# Tuning a nanobody against a Hoyosella helix-turn-helix motif protein

An arginine sits on one of the strands that make up this binding site, bringing a long, positively charged side chain to the interface. It belongs to our target, a helix-turn-helix motif protein from Hoyosella, of which the sequence below may be a single domain. The binder is a 116-residue nanobody. Every structure and outcome here is computed, so each statement about binding is a prediction with no measurement behind it.

Target sequence: MRELREIESAACLTLLEKERIGRLAYIDDGAPAIRPVNYFLADKESIVIRTHEGSGFSTLKGVRVAFEVDSIDAEHNSGWSVVASGTAEPITDIDELVRSADPRRRPWAPGDKGQFLRVRIEHVGGRELTQ

Starting nanobody: EVQLVESGGGLVQAGGSLRLFCAASGFNLFFNDIAWLRQAPGKRREWVALILRAGVAMYADSVKDRFTISRDNAKNTVSLQMNSLKPEDTAIYFCARFVFGKYDLWGQGTQVTVSS

Computed backbone of the complex, before any changes:
């Protein structure tokens, strides 16, 4: 029989730290939007999202968003999903966050087309389906 | 094969409550984001609510605080609890699977009629 269980907050943060691609969910002009984005976890408290054109970063300043990461084995109907929620802010000085998370990390070059958004995690939870 | 089927629609007086159900077959709702949309006569279909696979819910402003979307993974269903119903909530209600900004699977819809 399959077992559905909640994932503890610390384990959710560990899963977020291991993955590199997630889904940012927000309301855009009265309708839901979900975008796959590259990210990393800074200080185990902030999700920093690296994305490109069309992200809508300016519309998300101060907006509550959801960020979801999963690993799904559809063949065996098993996997997990973690959702963090918090307030999004465009980042104007990414180098400090990148440096604090990994002192050997190289910042993107000035003029890079990359876009960054910070989500301060206010709530995190997860569910897992196992056999 | 894969399908969504709505149920629970009907006639209700203004101020009343109604609970809609969306049953999935052929796939597991645990791994999917499911939305409710509605279409009133002569109007475009509009988004009502979305529940993400990990259980976070989002709502259109017009139904926030009155409607609650939830999932029952054991029954492979999503439901929409609709409280404080108004005549303007009269519509055909659809559930749909939401994938990266698009709806790729639809139910046939269930009619909700709110009388004054």
């Amino acid at each position: 029989m399959r077992e559905l269980r909640e994932i503890e907050s610390a384990a959710c943060l560990t899963l977020l730290e291991k993955e590199r691609i997630g889904r940012l969910a927000y309301i855009d002009d009265g309708a839901p939007a979900i975008r796959p984005v590259n990210y990393f976890l800074a200080d185990k408290e902030s999700i920093v999202i690296r994305t490109h054109e069309g992200s809508g970063f300016s519309t998300l300043k101060g907006v509550r968003v959801a960020f979801e990461v999963d690993s799904i084995d559809a063949e065996h109907n098993s996997g997990w999903s973690v959702v963090a929620s918090g307030t999004a802010e465009p980042i104007t000085d990414i180098d400090e966050l990148v440096r604090s998370a990994d002192p050997r990390r190289r910042p993107w070059a000035p003029g890079d087309k990359g876009q960054f958004l910070r989500v301060r995690i206010e709530h995190v939870g997860g569910r897992e389906l196992t056999q | 094969e894969v399908q969504l089927v709505e149920s629970g629609g009907g006639l209700v007086q203004a101020g009343g409550s109604l609970r809609l159900f969306c049953a999935a077959s052929g796939f597991n709702l645990f791994f999917n984001d499911i939305a409710w949309l509605r279409q009133a006569p002569g109007k475009r279909r509009e988004w009502v609510a979305l529940i993400l696979r990990a259980g976070v819910a989002m709502y259109a402003d017009s139904v926030k605080d009155r409607f609650t979307i939830s999932r029952d993974n054991a029954k492979n269903t999503v439901s929409l609890q609709m409280n404080s119903l108004k005549p303007e909530d009269t519509a055909i209600y659809f559930c749909a699977r939401f994938v990266f900004g698009k709806y790729d699977l639809w139910g046939q819809g269930t009619q909700v009629t709110v009388s004054s």

Residues are numbered sequentially along each chain, without an antibody numbering scheme. The arginine is the target's Arg23, and acidic Glu68 and Asp70 lie nearby. The nanobody approaches with its three binding loops, CDR1 to CDR3, and its framework Trp47. Each candidate makes one mutation to the parent, meaning the best design so far.

## R53E

R53E is predicted to underperform the parent by a wide margin. The binder's Arg53, in CDR2, forms a salt bridge with the target's Asp70 and packs against Glu68 and the like-charged Arg23. With glutamate, no reliable bound structure emerges. A negative charge facing the two acids plausibly costs more than it could gain from Arg23.

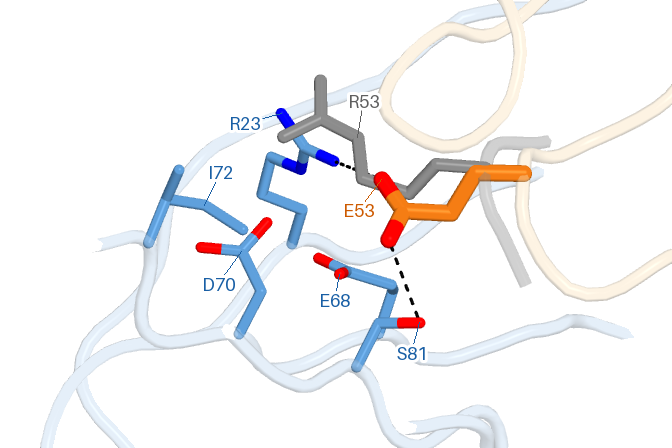
R53E near the target's Arg23, Glu68 and Asp70, with the old side chain gray, the new one orange and target residues blue. Here and below, any dashes link polar atoms that lie close in one sampled model; the text follows the consensus of the predictions, so the two can differ.

## F31D

Here's my read on F31D: probably a loss in predicted affinity. Phe31, in CDR1, lies against the target's Ile72, Asn77, Ser78, Gly79 and Leu129. Aspartate keeps only Ile72, while the binder's Phe30 gains Ile72 and loses Glu128. A small, charged group seems a poor replacement for a ring covering this uncharged patch.

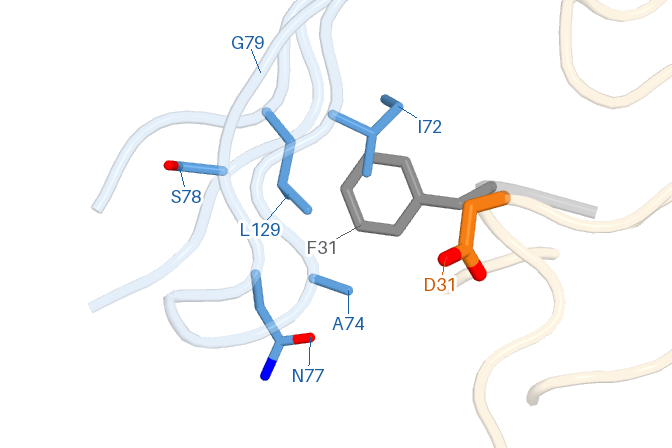
F31D beside the target's Ile72, Asn77, Ser78, Gly79 and Leu129.

## F98G

In the F98G variant, the modelled interaction with the target is greatly weakened. Phe98, in CDR3, rests on the target's Pro32 and Ile34, and with glycine the complex cannot be placed with confidence. Removing the ring likely leaves a hydrophobic gap and may also loosen the loop.

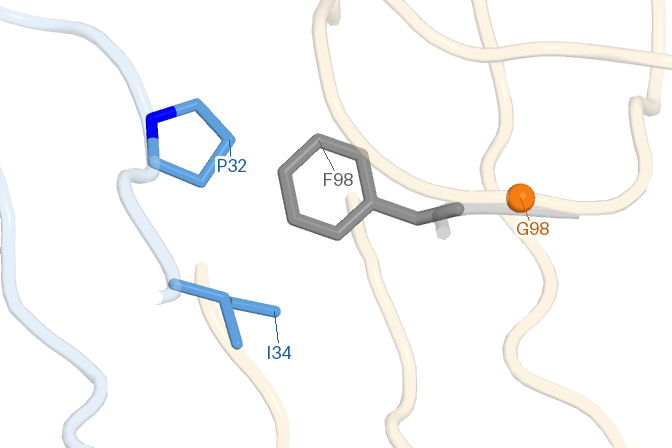
F98G with the target's Pro32 and Ile34.

## Y59I

Y59I falls behind the parent in the predictions. Tyr59, in CDR2, only grazes the target's Ile27, and isoleucine does the same. The contacts don't explain the loss.

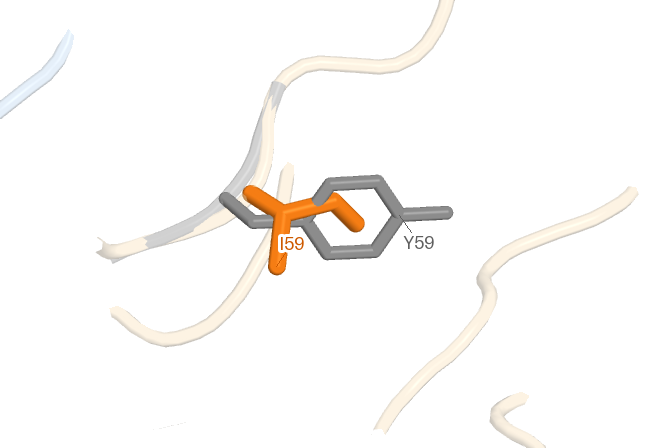
Y59I, with no target residue close enough to draw.

## F100Y

My read on F100Y is that predicted affinity hardly changes. Phe100, in CDR3, packs against the target's Arg23 and Pro36, whereas tyrosine makes no persistent contact. That suggests this packing contributes little, and the parent stays.

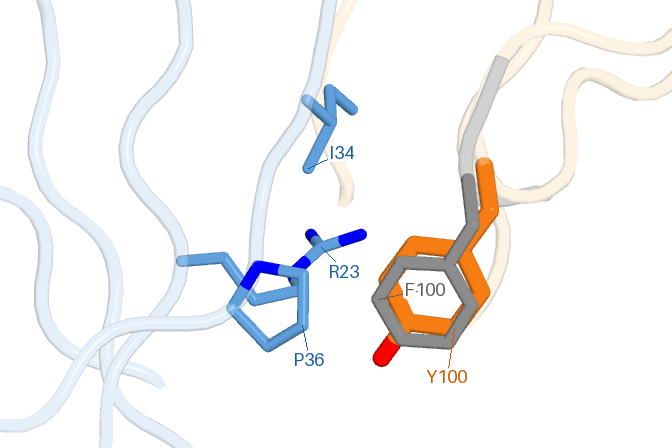
F100Y near the target's Arg23, Ile34 and Pro36.

## Y103L

With Y103L, the computed interaction is weakened. Tyr103, in CDR3, just brushes the target's Pro32, and leucine has no lasting contact. Elsewhere, the binder's Met58 loses Pro32 and its Phe100 loses Pro36, so the tyrosine may help hold other residues in position.

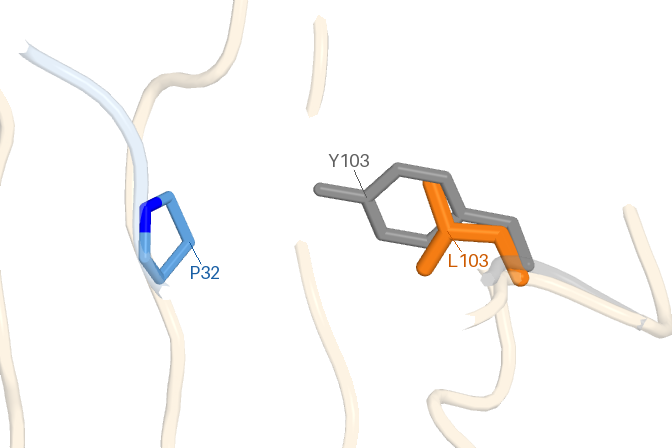
Y103L with the target's Pro32.

## F30G

F30G is predicted to underperform the parent. Phe30, in CDR1, spreads across the target's Leu4, Arg127, Glu128 and Leu129, where a ring can meet both the leucines and the carbon stems of the charged side chains. Glycine holds none of these, and the binder's Phe100 also slips off Pro36. The lost packing is the likely cost.

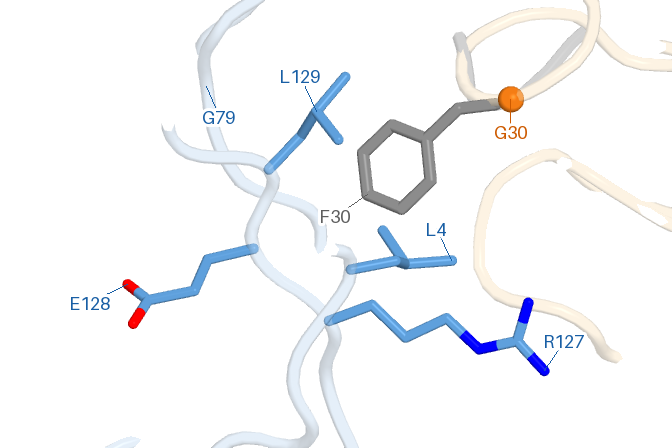
F30G among the target's Leu4, Arg127, Glu128 and Leu129.

## G101N

For G101N, I read a probable gain in predicted affinity. Gly101, in CDR3, has no stable contact with the target, but asparagine hydrogen-bonds to the backbone of the target's Ile34. A short amide is well suited to pairing with a strand's backbone, and the bond appears to outweigh the binder's Phe100 losing Pro36. This candidate becomes the parent.

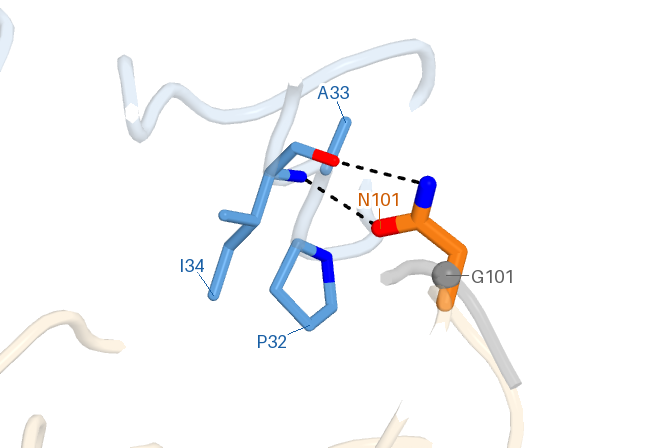
G101N alongside the target's Pro32, Ala33 and Ile34.

## R53I

In the R53I variant, the predicted interaction is weakened. Isoleucine gives up arginine's salt bridge to the target's Asp70 and its packing on Glu68, touching Ser81 instead. The setback is smaller than glutamate's, although the parents differ. Together they suggest that losing the positive charge hurts and reversing it hurts more.

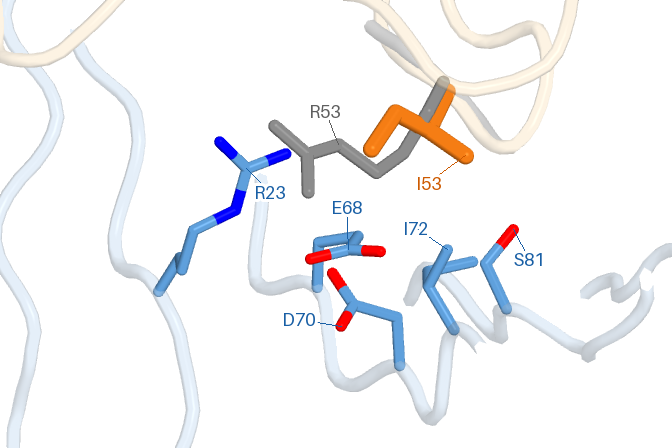
R53I near the target's Arg23, Glu68, Asp70 and Ser81.

## Y59N

Y59N roughly matches the parent in the predictions and is not carried forward. Like tyrosine, asparagine barely reaches the target's Ile27. The position evidently can do without a ring, and the contacts don't reveal why asparagine is tolerated when isoleucine is not.

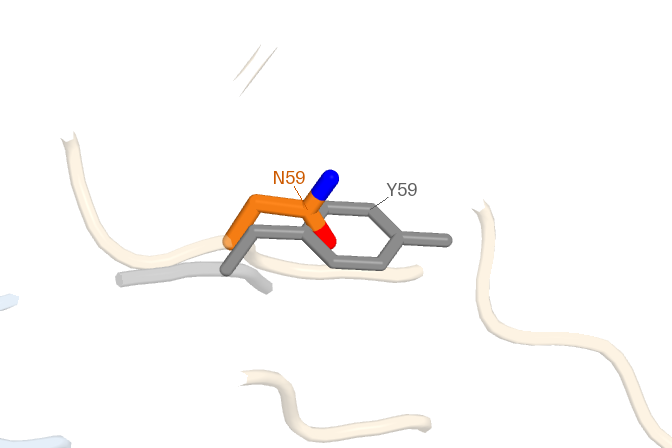
Y59N, with no target residue within drawing range.

## L50F

My read on L50F: probably no real difference in computed affinity. Leu50, in CDR2, sits against the target's Pro32, and phenylalanine extends that contact to Ile34. The extra reach brings no clear benefit, perhaps because the binder's Phe98 already covers both. Leucine stays.

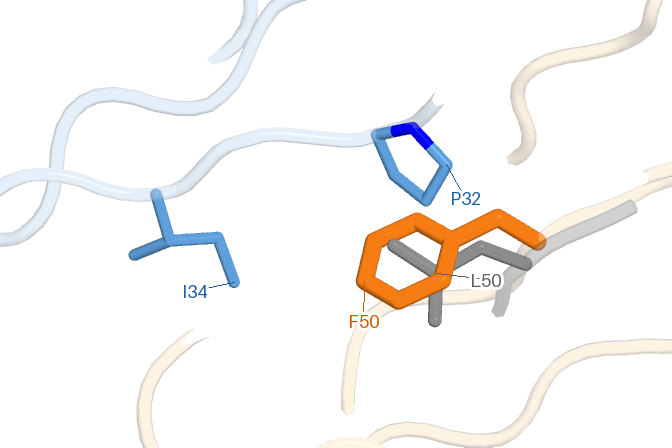
L50F with the target's Pro32 and Ile34.

## D33S

With D33S, the modelled interaction is sharply weakened. Asp33, in CDR1, forms a salt bridge with the target's Arg23, while serine finds no steady partner. The binder's Phe30, Arg53 and Met58 also lose their respective contacts with Glu128, Glu68 and Ile27. Engaging Arg23 may help seat the whole nanobody.

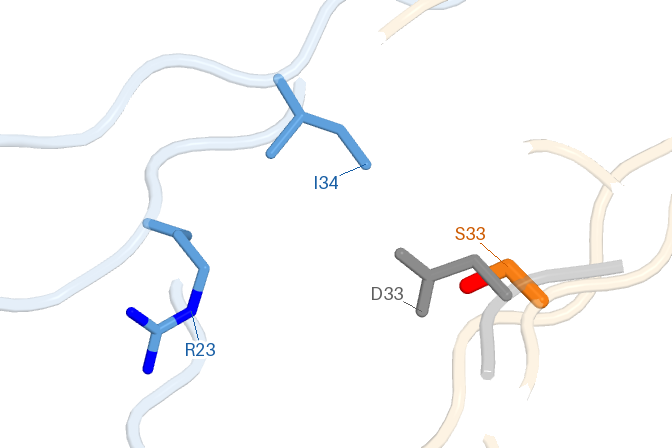
D33S near the target's Arg23 and Ile34.

## D33Y

D33Y is predicted to match the parent. Tyrosine replaces the salt bridge with hydrogen bonds to the target's Arg23 and Glu68, and packs on Ile34 and Glu68. The binder's Leu52 now meets Val83, and Arg53 gains a backbone hydrogen bond with Glu68. Meanwhile, its Phe30 loses Glu128, Trp47 loses Gly30 and Met58 loses Ile27.

A neutral side chain can apparently serve here if it reaches Arg23 and adds contacts of its own. With no net gain, the parent keeps aspartate.

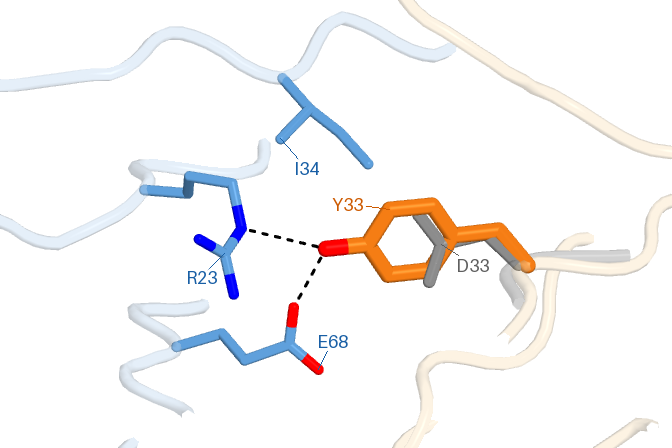
D33Y with the target's Arg23, Ile34 and Glu68.

## D33T

Here's how I read D33T: probably a large loss in predicted affinity. Threonine drops the salt bridge to the target's Arg23 and only skims Ile34, while the binder's Trp47 and Met58 lose Gly30 and Ile27. Like serine, it has a hydroxyl but seems to lack the reach that lets tyrosine stand in for aspartate.

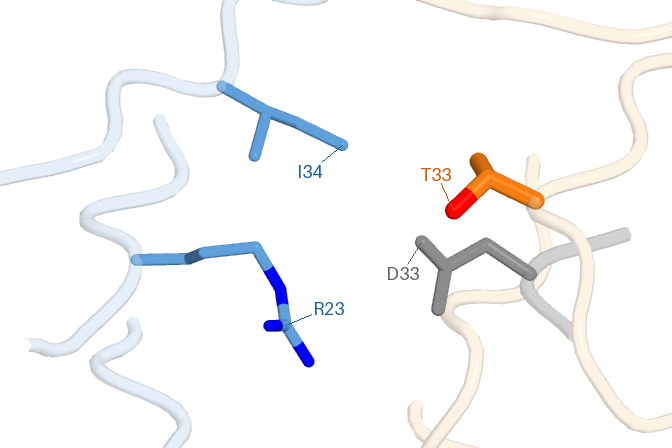
D33T near the target's Arg23 and Ile34.

## V56F

In the V56F variant, the computed interaction is strengthened. Val56, in CDR2, packs against the target's Val83. Phenylalanine keeps that contact and adds Ala66 and Ser85, whose small side chains plausibly leave room for a ring to lie across the strands. This candidate, which also carries G101N, becomes the parent.

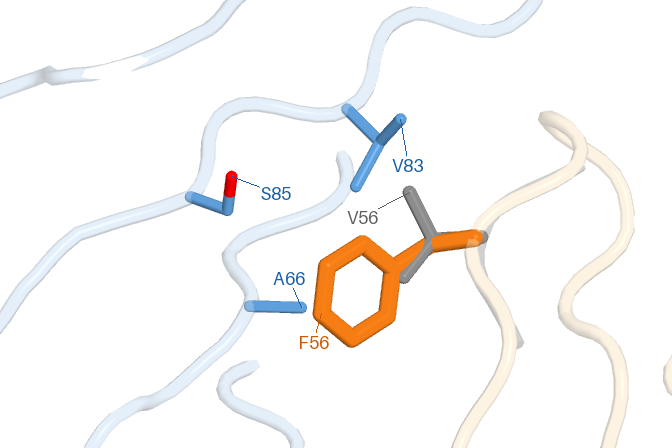
V56F against the target's Ala66, Val83 and Ser85.

## L29V

L29V comes out about level with the parent in the predictions. Neither leucine nor valine at this CDR1 position holds a contact with the target. The binder's Arg53 and Asn101 gain packing on Asp70 and Ile34, while its Trp47 and Asn73 lose Gly30 and Leu4. These shifts seem to cancel, and the mutation is not kept.

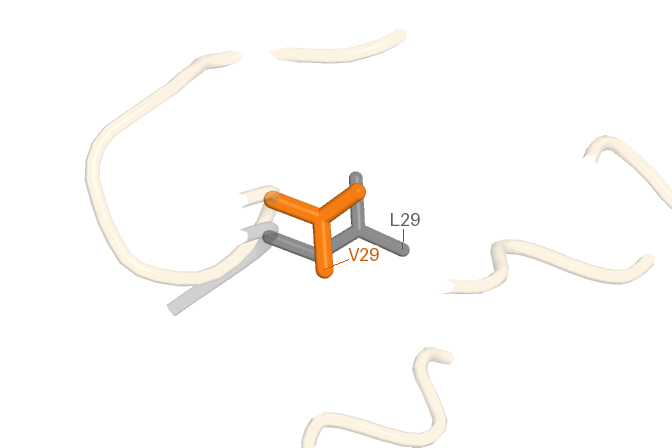
L29V, with no target residue near enough to show.

## N28A

For N28A, my read is no real change in predicted affinity. Asn28, in CDR1, lightly touches the target's Arg2, Asn77 and Leu129, and alanine still grazes Arg2. Such marginal contacts appear dispensable, and the parent is unchanged.

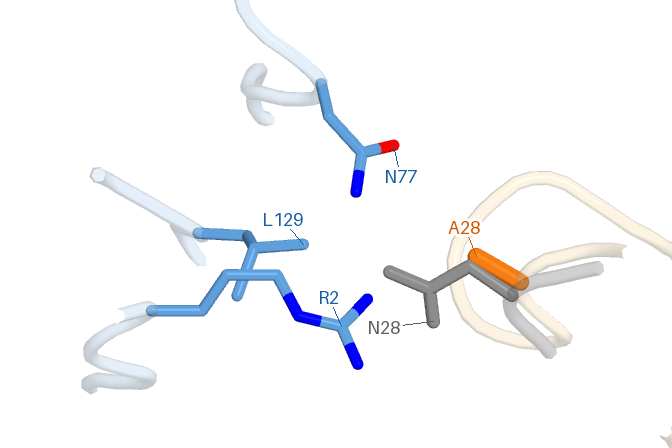
N28A near the target's Arg2, Asn77 and Leu129.

## The resulting nanobody

The best design overall carries G101N and V56F. It is predicted to bind better than the starting nanobody, and its interface is modelled with confidence.

Final sequence: EVQLVESGGGLVQAGGSLRLFCAASGFNLFFNDIAWLRQAPGKRREWVALILRAGFAMYADSVKDRFTISRDNAKNTVSLQMNSLKPEDTAIYFCARFVFNKYDLWGQGTQVTVSS

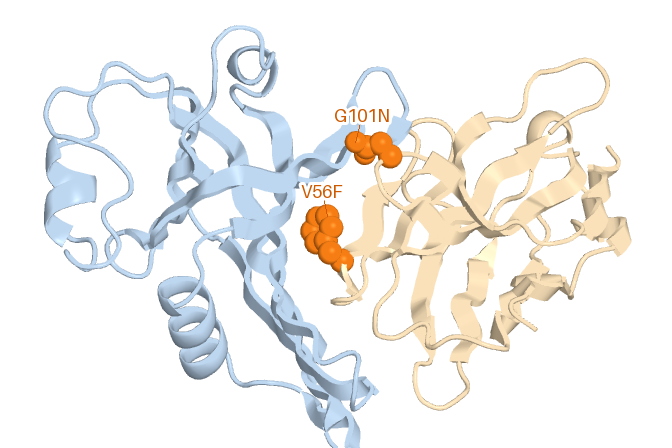
The whole final complex, with the target pale blue, the binder pale orange and the side chains that differ from the start as orange spheres.

## What this target wants

The predictions favor a binder that meets both signs of charge around Arg23. Binder position 33 should engage that arginine, through aspartate's salt bridge or tyrosine's hydrogen bonds, while position 53 does best as an arginine paired with the target's Asp70.

They also favor phenylalanines at binder positions 30 and 31, covering the patch around the target's Leu129, at 98, over Pro32 and Ile34, and at 56, across Ala66, Val83 and Ser85. An asparagine at 101 adds a hydrogen bond to the Ile34 backbone. The binder's Trp47, Ala54 and Met58 pack against the target too, but their importance is untested.

The changes to avoid in the binder, by these predictions, are serine or threonine at 33, glutamate or isoleucine at 53, glycine at 30 or 98, and aspartate at 31. Y59I and Y103L also do worse despite having little direct contact to lose. Positions 28, 29, 50 and 100 tolerate the mutations tried, with no clear predicted gain.